An arginine on a helix of the target, met by both a glutamate and an aspartate of the starting binder, is the most distinctive residue of this site. The target is an HTH-like domain-containing protein from Bacillota, possibly a single domain of it, and the design is a 90-residue minibinder. All structures and effects on binding described here are computed, not measured.

Target sequence: MRSSYYDSKNKQESNRARENKELTEKIKEIHLKSSKRYGAPKIHEALKKASYVVSEKRVQRLMKKAGIRSIITKK

Starting binder: PPDSEVKSATAYVQVEKGAEQEATATATVRNGKIYATFTYDDDGVTRTARADDIDVANLTQTGPTYFGDVRLIDDSGKDVHVDFEIIFAQ

The two are predicted to dock like this:
């Protein structure tokens, strides 16, 4: 019996979670191609030019989650 | 983390195939599990989606922030996808 819908390791992984994975890989790729100089605004622009529909805030969150510069606490 | 008060919580929801929108998140932690309620507007109506038993060990921790994503059914029966970030007190 389940009283909640928690989608973590099962085949019920949400489409959004899969999209986040794919977007994260593209973000890493764009970041590397910029010699790691692009921040979220420029990565967002690059994603839009590649026809991805994504907000800049979502890009920021994915970069922060992946540790790609948005984590300010350790320089 | 211990059973501690949530210091901050941020959530973004996508109701079915709609646009991402910010949601209010409240959460408690007990025995390494998170119990969260996400509140947002759906077509001018306040809706909630509840997640029980989210295992903290399954979240991604980057610095002080714990990141999770879940797929829920809200109180109207709609699919909701939630991205959330939590920082715990202490």
């Amino acid at each position: 019996m389940r009283s909640s819908y928690y989608d973590s390791k099962n085949k019920q992984e949400s489409n959004r979670a899969r999209e986040n994975k794919e977007l994260t890989e593209k973000i890493k790729e764009i970041h590397l191609k910029s010699s790691k100089r692009y921040g979220a605004p420029k990565i967002h622009e690059a994603l839009k030019k590649a026809s991805y529909v994504v907000s800049e805030k979502r890009v920021q969150r994915l970069m922060k989650k992946a540790g790609i510069r948005s984590i300010i606490t350790k320089k | 983390p211990p059973d501690s008060e949530v210091k901050s919580a941020t959530a973004y929801v996508q109701v079915e195939k709609g646009a991402e929108q910010e949601a209010t998140a409240t959460a408690t932690v007990r025995n390494g599990k998170i119990y969260a309620t996400f509140t947002y507007d759906d077509d001018g109506v306040t809706r909630t989606a509840r997640a029980d038993d989210i295992d903290v060990a399954n979240l991604t921790q980057t610095g002080p922030t714990y990141f999770g994503d879940v797929r829920l059914i809200d109180d109207s029966g709609k699919d909701v996808h939630v991205d959330f970030e939590i920082i715990f007190a202490q």

At the start, binder Glu20 and Asp83 form salt bridges with target Arg16 and Arg61, while binder Phe67 lies against target Lys64 and Lys65. Each variant is built on the running best, initially this design, and every substitution is in the binder.

As far as binding the target goes, H81S is predicted to be beneficial. On strand 7, histidine hydrogen-bonds to target Ser14 and rests against both Ser14 and Arg16, whereas serine keeps only the Arg16 contact. Losing contacts does not itself explain the gain. The variant becomes the running best.

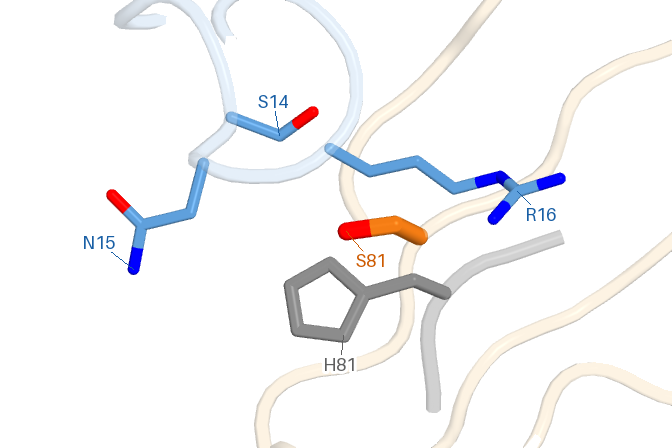
H81S beside target Ser14, Asn15 and Arg16, with the old side chain gray, the new one orange and target residues blue. Only one of the repeated predictions is pictured each time, with dashes for its possible hydrogen bonds; the text goes by what most predictions agree on, which may be fewer bonds.

The sequence containing T60Y is predicted to bind more loosely. Binder Thr60, on strand 5, sits against target Lys65, and with tyrosine there the binder cannot be placed reliably. The aromatic ring may be too large for a space that suits threonine. Thr60 stays.

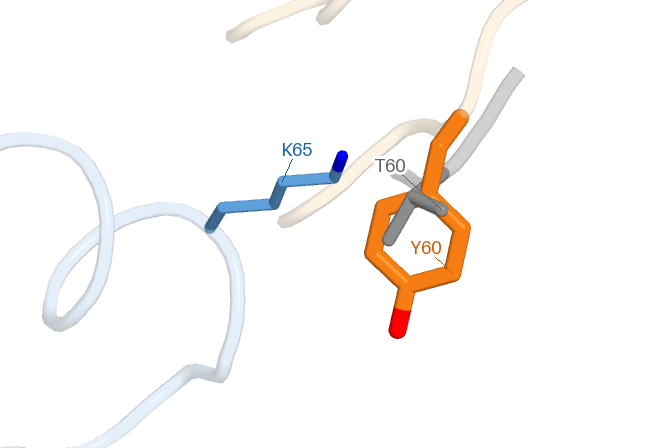
T60Y with target Lys65.

With Q14D, K17L and I73Q, the binder is expected to bind less readily. On strand 1, Asp14 turns a marginal contact with target Arg16 into a salt bridge. On strand 6, Gln73 hydrogen-bonds to target Ser4, which isoleucine only grazed. Loop position 17 makes no lasting contact either way. These apparently useful interactions leave the loss unexplained, and none of the substitutions is kept.

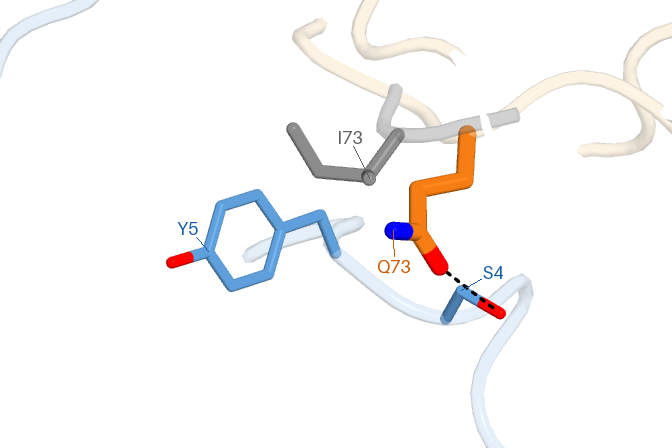
I73Q near target Ser4 and Tyr5, with the old binder laid onto the new pose.

Against the running best, the R71K variant ties on predicted affinity. Arginine and lysine at this strand 6 position both lean on target Ser14, suggesting that either long, positive side chain can supply the contact. The binder keeps Arg71.

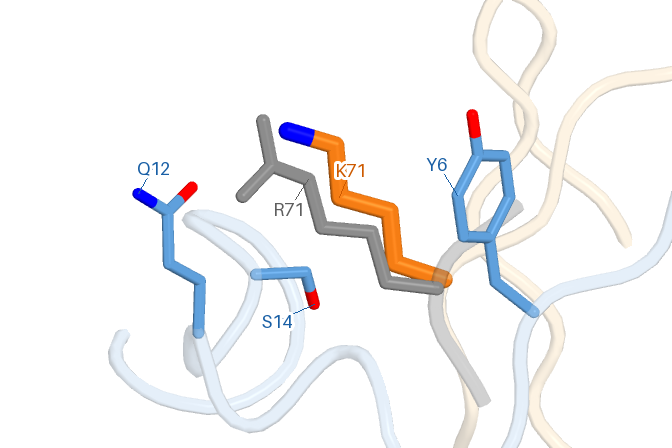
R71K with target Tyr6, Gln12 and Ser14.

For modelled binding, F67I is strongly detrimental. The phenylalanine on strand 6 lies against target Lys64 and Lys65, and the isoleucine variant has no dependable pose. Lysine has a hydrocarbon stem below its charge, and a flat ring probably covers those stems better than a shorter, branched side chain. Phe67 stays.

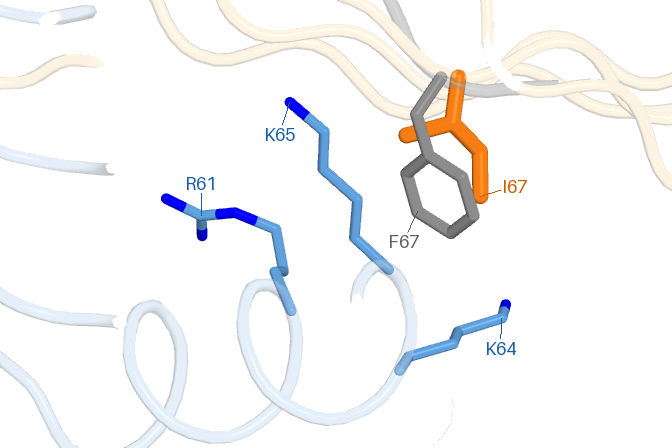
F67I laid onto the earlier design's pose, beside target Arg61, Lys64 and Lys65.

The sequence containing R50I, T62D and R71K is predicted to bind far more loosely. Beforehand, binder Arg50 on strand 4 brushes target Ser4 and Tyr5, and binder Thr62 on strand 5 touches target Lys65 and hydrogen-bonds to its backbone. Afterwards the placement is uncertain. Since R71K alone is neutral, losing the threonine hydroxyl is a plausible cause, though T62D is not isolated. The set is dropped.

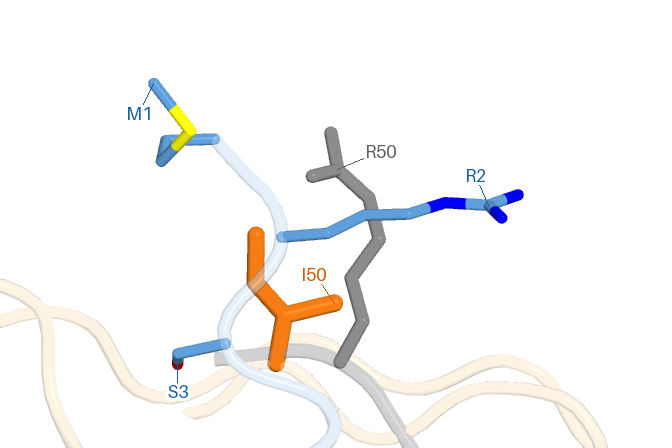
R50I near target Met1, Arg2 and Ser3.

Carrying I73M, the binder is expected to bind about as before. Isoleucine skims the target strand from Ser3 to Tyr5, and methionine skims only Tyr5. Neither hydrophobic side chain seems engaged enough for the exchange to matter, and Ile73 remains.

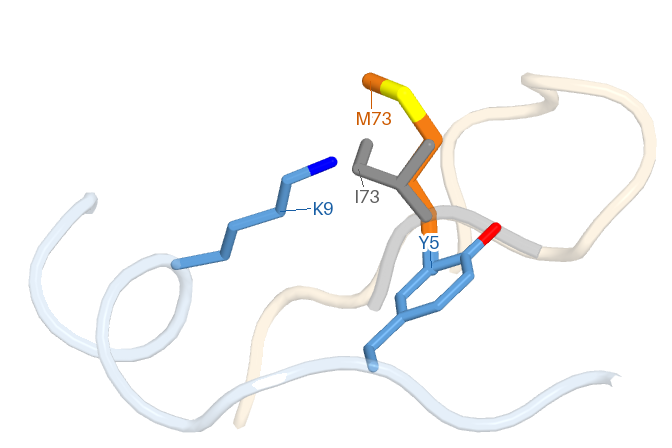
I73M with target Tyr5 and Lys9.

The D69E variant draws level with the running best on computed affinity. In that design, Asp69 on strand 6 only just reaches target Ala17 and Lys65. The longer glutamate rests on target Ala17, hydrogen-bonds to Asn20 and forms a salt bridge with Lys65. The cost of ordering and desolvating a flexible charged group may cancel these additions. D69E is not kept.

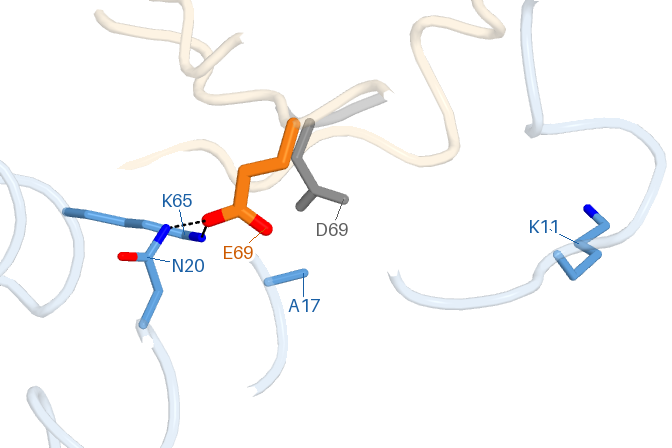
D69E among target Lys11, Ala17, Asn20 and Lys65.

Taken together, E20Y, A51I and F67Y are highly detrimental to predicted binding. Tyrosine at loop position 20 removes the charge that pairs with target Arg16 and Arg61, while tyrosine at 67 adds a hydroxyl to the ring beside target Lys64 and Lys65. Binder Ala51, on strand 4, has no stable contact to lose. The variant lacks a trustworthy pose and is discarded, with either tyrosine a possible cause.

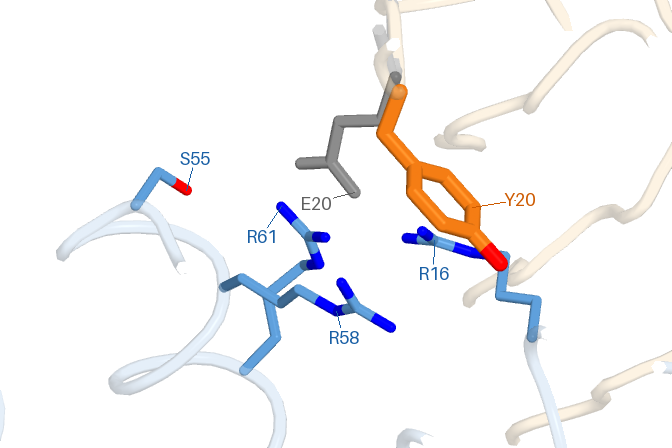
E20Y laid onto the earlier design's pose, near target Arg16, Ser55, Arg58 and Arg61.

The sequence with K33R, T60I and E85K is modelled as binding much more loosely. Binder Lys33, on strand 3, has no regular partner, but Thr60 touches target Lys65, and binder Glu85 on strand 7 forms a salt bridge with target Lys64. No clear arrangement emerges for the variant. Putting a lysine opposite another lysine is probably unfavorable, although T60I may share the blame. The running best is unchanged.

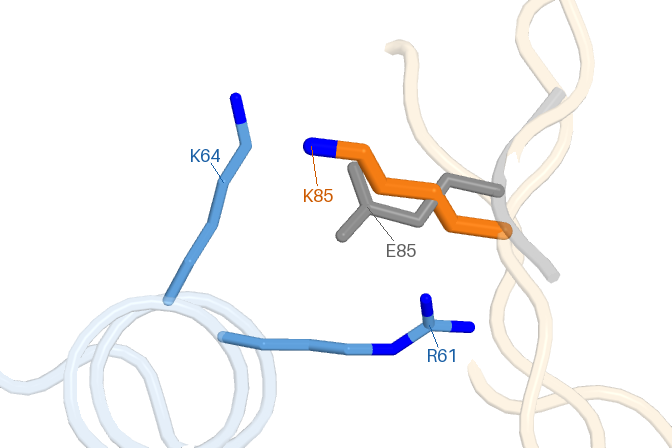
E85K with target Arg61 and Lys64.

With D53L, the binder is predicted to engage the target much as before. Aspartate on strand 4 has a glancing contact with target Ser8, whereas leucine settles against target Tyr6. A hydrophobic side chain suits that ring, but the contact brings no evident benefit, and Asp53 stays.

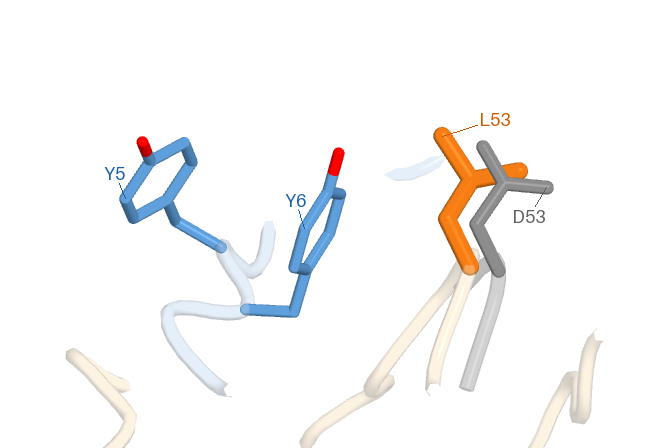
D53L beside target Tyr5 and Tyr6.

Against the running best, the variant with Y12W, T48R, R50I and D69H wins on predicted affinity by a wide margin. On strand 1, tryptophan keeps tyrosine's contact with target Arg61 and offers the arginine a broader aromatic face. On strand 4, Arg48 loses threonine's faint contact with target Ser4, while binder Ile50 lies against target Ser3 and makes a backbone hydrogen bond to it. Binder His69 replaces aspartate's marginal contacts with a hydrogen bond to target Ser14 and packing against Arg16 and Ala17.

The new contacts at 50 and 69 may underlie the gain, but no substitution can be credited alone. R50I also appears in the earlier losing set with T62D, which shows how little a group's result says about one member. All four are carried forward.

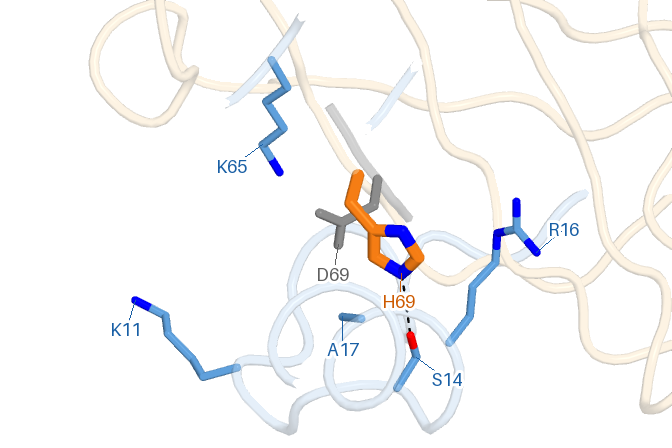
D69H among target Lys11, Ser14, Arg16, Ala17 and Lys65.

As far as computed binding goes, W12D, D52I and F67E together are severely detrimental. They remove the binder's rings from target Arg61, Lys64 and Lys65, and replace a strand 4 aspartate that grazes target Tyr5. The resulting complex is poorly defined. Acids might seem natural partners for these basic residues, but the result suggests that charge cannot stand in for aromatic packing here. None is retained.

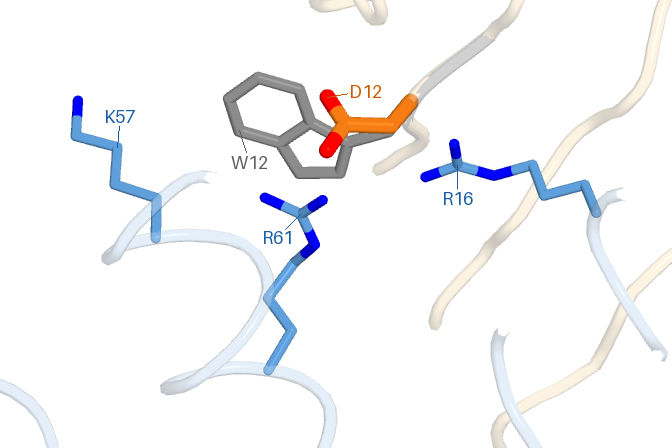
W12D laid onto the earlier design's pose, near target Arg16, Lys57 and Arg61.

The sequence containing R71S is predicted to hold the target more loosely. Arginine rests against target Ser14, which the short serine hardly reaches. Together with the neutral lysine variant, this suggests that side-chain length helps at 71 in this setting. Arg71 stays.

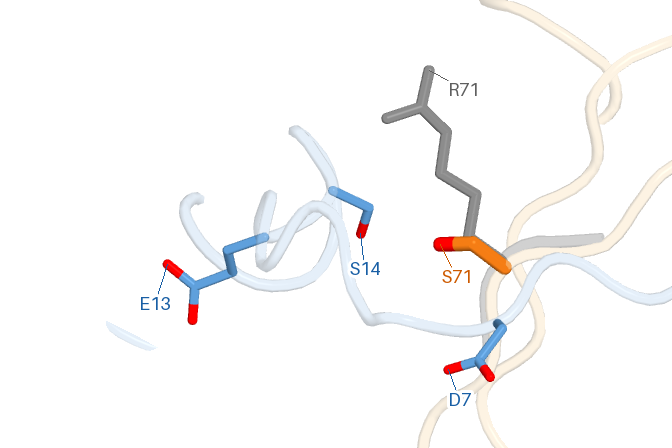
R71S with target Asp7, Glu13 and Ser14.

Given R48T, R71S and S81Y, the binder is expected to bind less readily. Position 48 has no persistent contact with either side chain. Position 71 shifts from target Ser14 to Tyr6, and binder Tyr81 spans target Ser14 and Arg16, where serine touched only Arg16. The loss could reflect the cost already seen for R71S, and the set is not adopted.

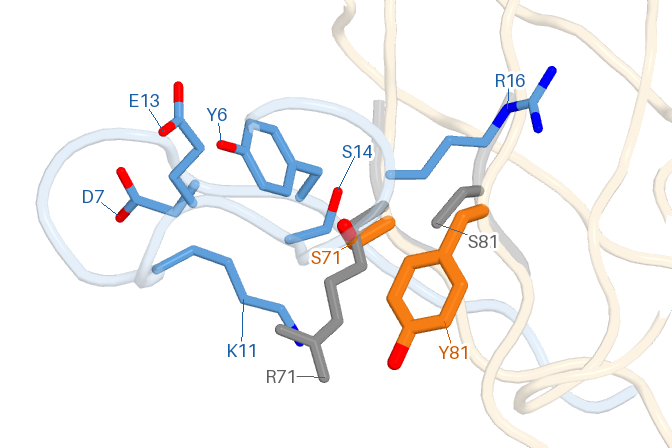
R71S and S81Y near target residues including Tyr6, Ser14 and Arg16.

The variant with R71S, D74N and S81Y beats the running best on predicted affinity. Binder Ser71 lightly touches target Tyr6 and Ser14, and binder Tyr81 again covers target Ser14 and Arg16. Position 74, on strand 6, trades a faint contact with target Arg2 for one with Ser4. Elsewhere, binder Gln14 gains a hydrogen bond to target Arg16, binder Val45 meets target Arg2, and binder Arg48 pairs backbone to backbone with that same Arg2. The binder's Glu20 and Asp83 stop packing against target Arg16 but keep their salt bridges to it.

This sequence differs from the preceding variant only in having Arg48 and Asn74, so one or both account for the reversal, perhaps by helping strand 4 settle against the target's N-terminal segment. All three substitutions are carried forward.

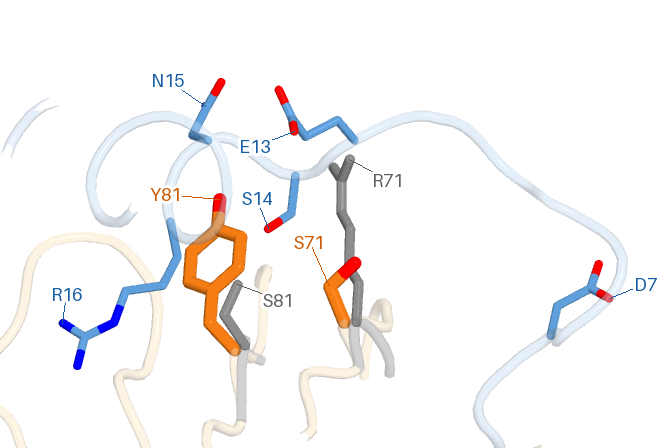
R71S and S81Y with target Asp7, Glu13, Ser14, Asn15 and Arg16.

For predicted binding, the combination of R47Y, A49Y and F67Q is very detrimental. On strand 4, Arg47 and Ala49 make only slight contact with target Arg2 and Ser4, respectively, whereas binder Phe67 sits on target Lys64 and Lys65. The variant cannot be positioned with confidence and is dropped. Loss of the ring would fit the F67I result, though the tyrosines may contribute.

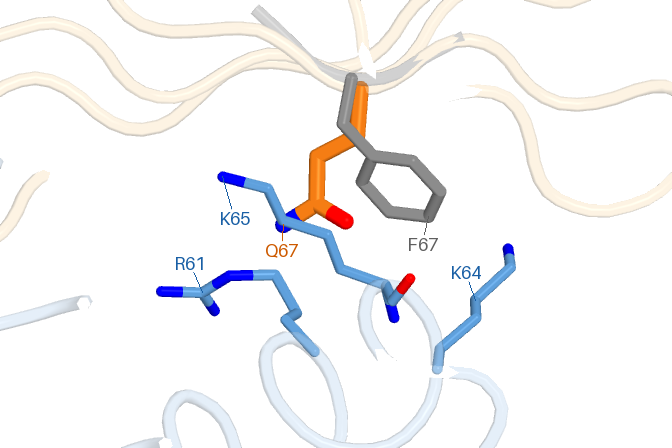
F67Q laid onto the earlier design's pose, beside target Arg61, Lys64 and Lys65.

The sequence containing E20S is computed to bind far more loosely. The loop glutamate forms salt bridges with target Arg16 and Arg61, and with a short, neutral serine no reliable complex is found. Because this substitution stands alone, it points directly to the importance of binder Glu20, probably through both charge and reach. The glutamate stays.

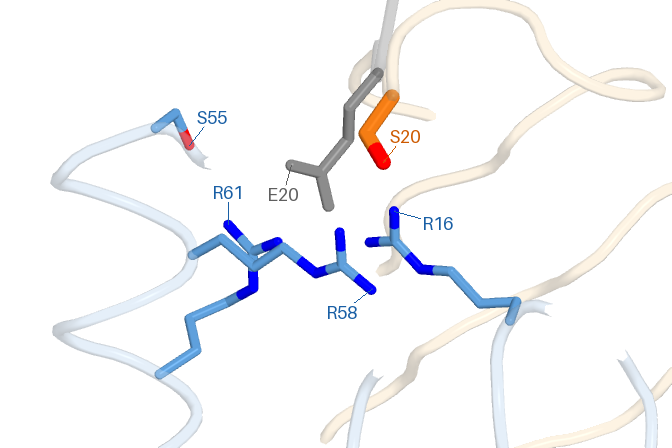
E20S laid onto the earlier design's pose, near target Arg16, Ser55, Arg58 and Arg61.

The best design overall carries Y12W, T48R, R50I, D69H, R71S, D74N and H81Y relative to the start. It is predicted to bind far better than the starting binder, with a confidently modelled interface.

Final binder: PPDSEVKSATAWVQVEKGAEQEATATATVRNGKIYATFTYDDDGVTRRAIADDIDVANLTQTGPTYFGHVSLINDSGKDVYVDFEIIFAQ

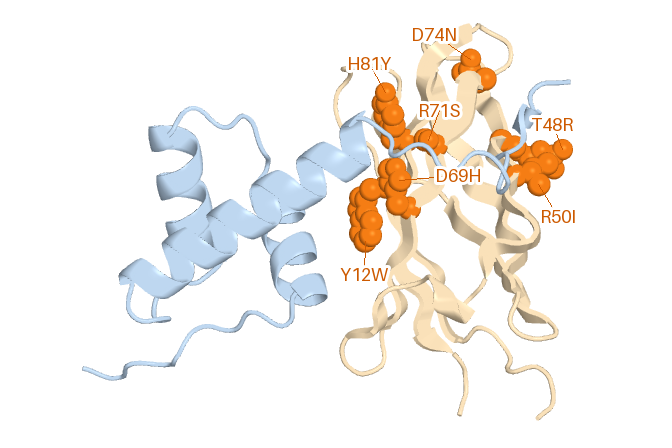
The whole final complex, with the target pale blue, the binder pale orange and side chains that differ from the start as orange spheres.

The predictions favor a binder that meets this basic target with both acids and aromatic rings. The clearest preferences are glutamate at binder position 20, facing target Arg16 and Arg61, and phenylalanine at 67, across target Lys64 and Lys65. Threonine is preferred to tyrosine at 60. Less directly supported are the binder's Trp12 on target Arg61, its Thr62 at the backbone of target Lys65, and its Glu85 opposite target Lys64. Binder Asp83 pairs with target Arg16 but is never varied.

The favored design also runs strand 4 alongside the target's N-terminal strand, with binder Arg48 and Ile50 making backbone hydrogen bonds to target Arg2, Ser4 and Tyr6. Binder His69 and Tyr81 cover the region around target Ser14 and Arg16. These features arrive in groups and are best kept together, as are binder Asn74 and Ser71, the latter being unfavorable on its own.

The predictions argue against removing the charge at binder position 20, replacing Phe67 or putting a bulky ring at 60, and more tentatively against aspartate at 62 or lysine at 85. Extra contacts at 53 or 69 do not by themselves ensure better predicted binding.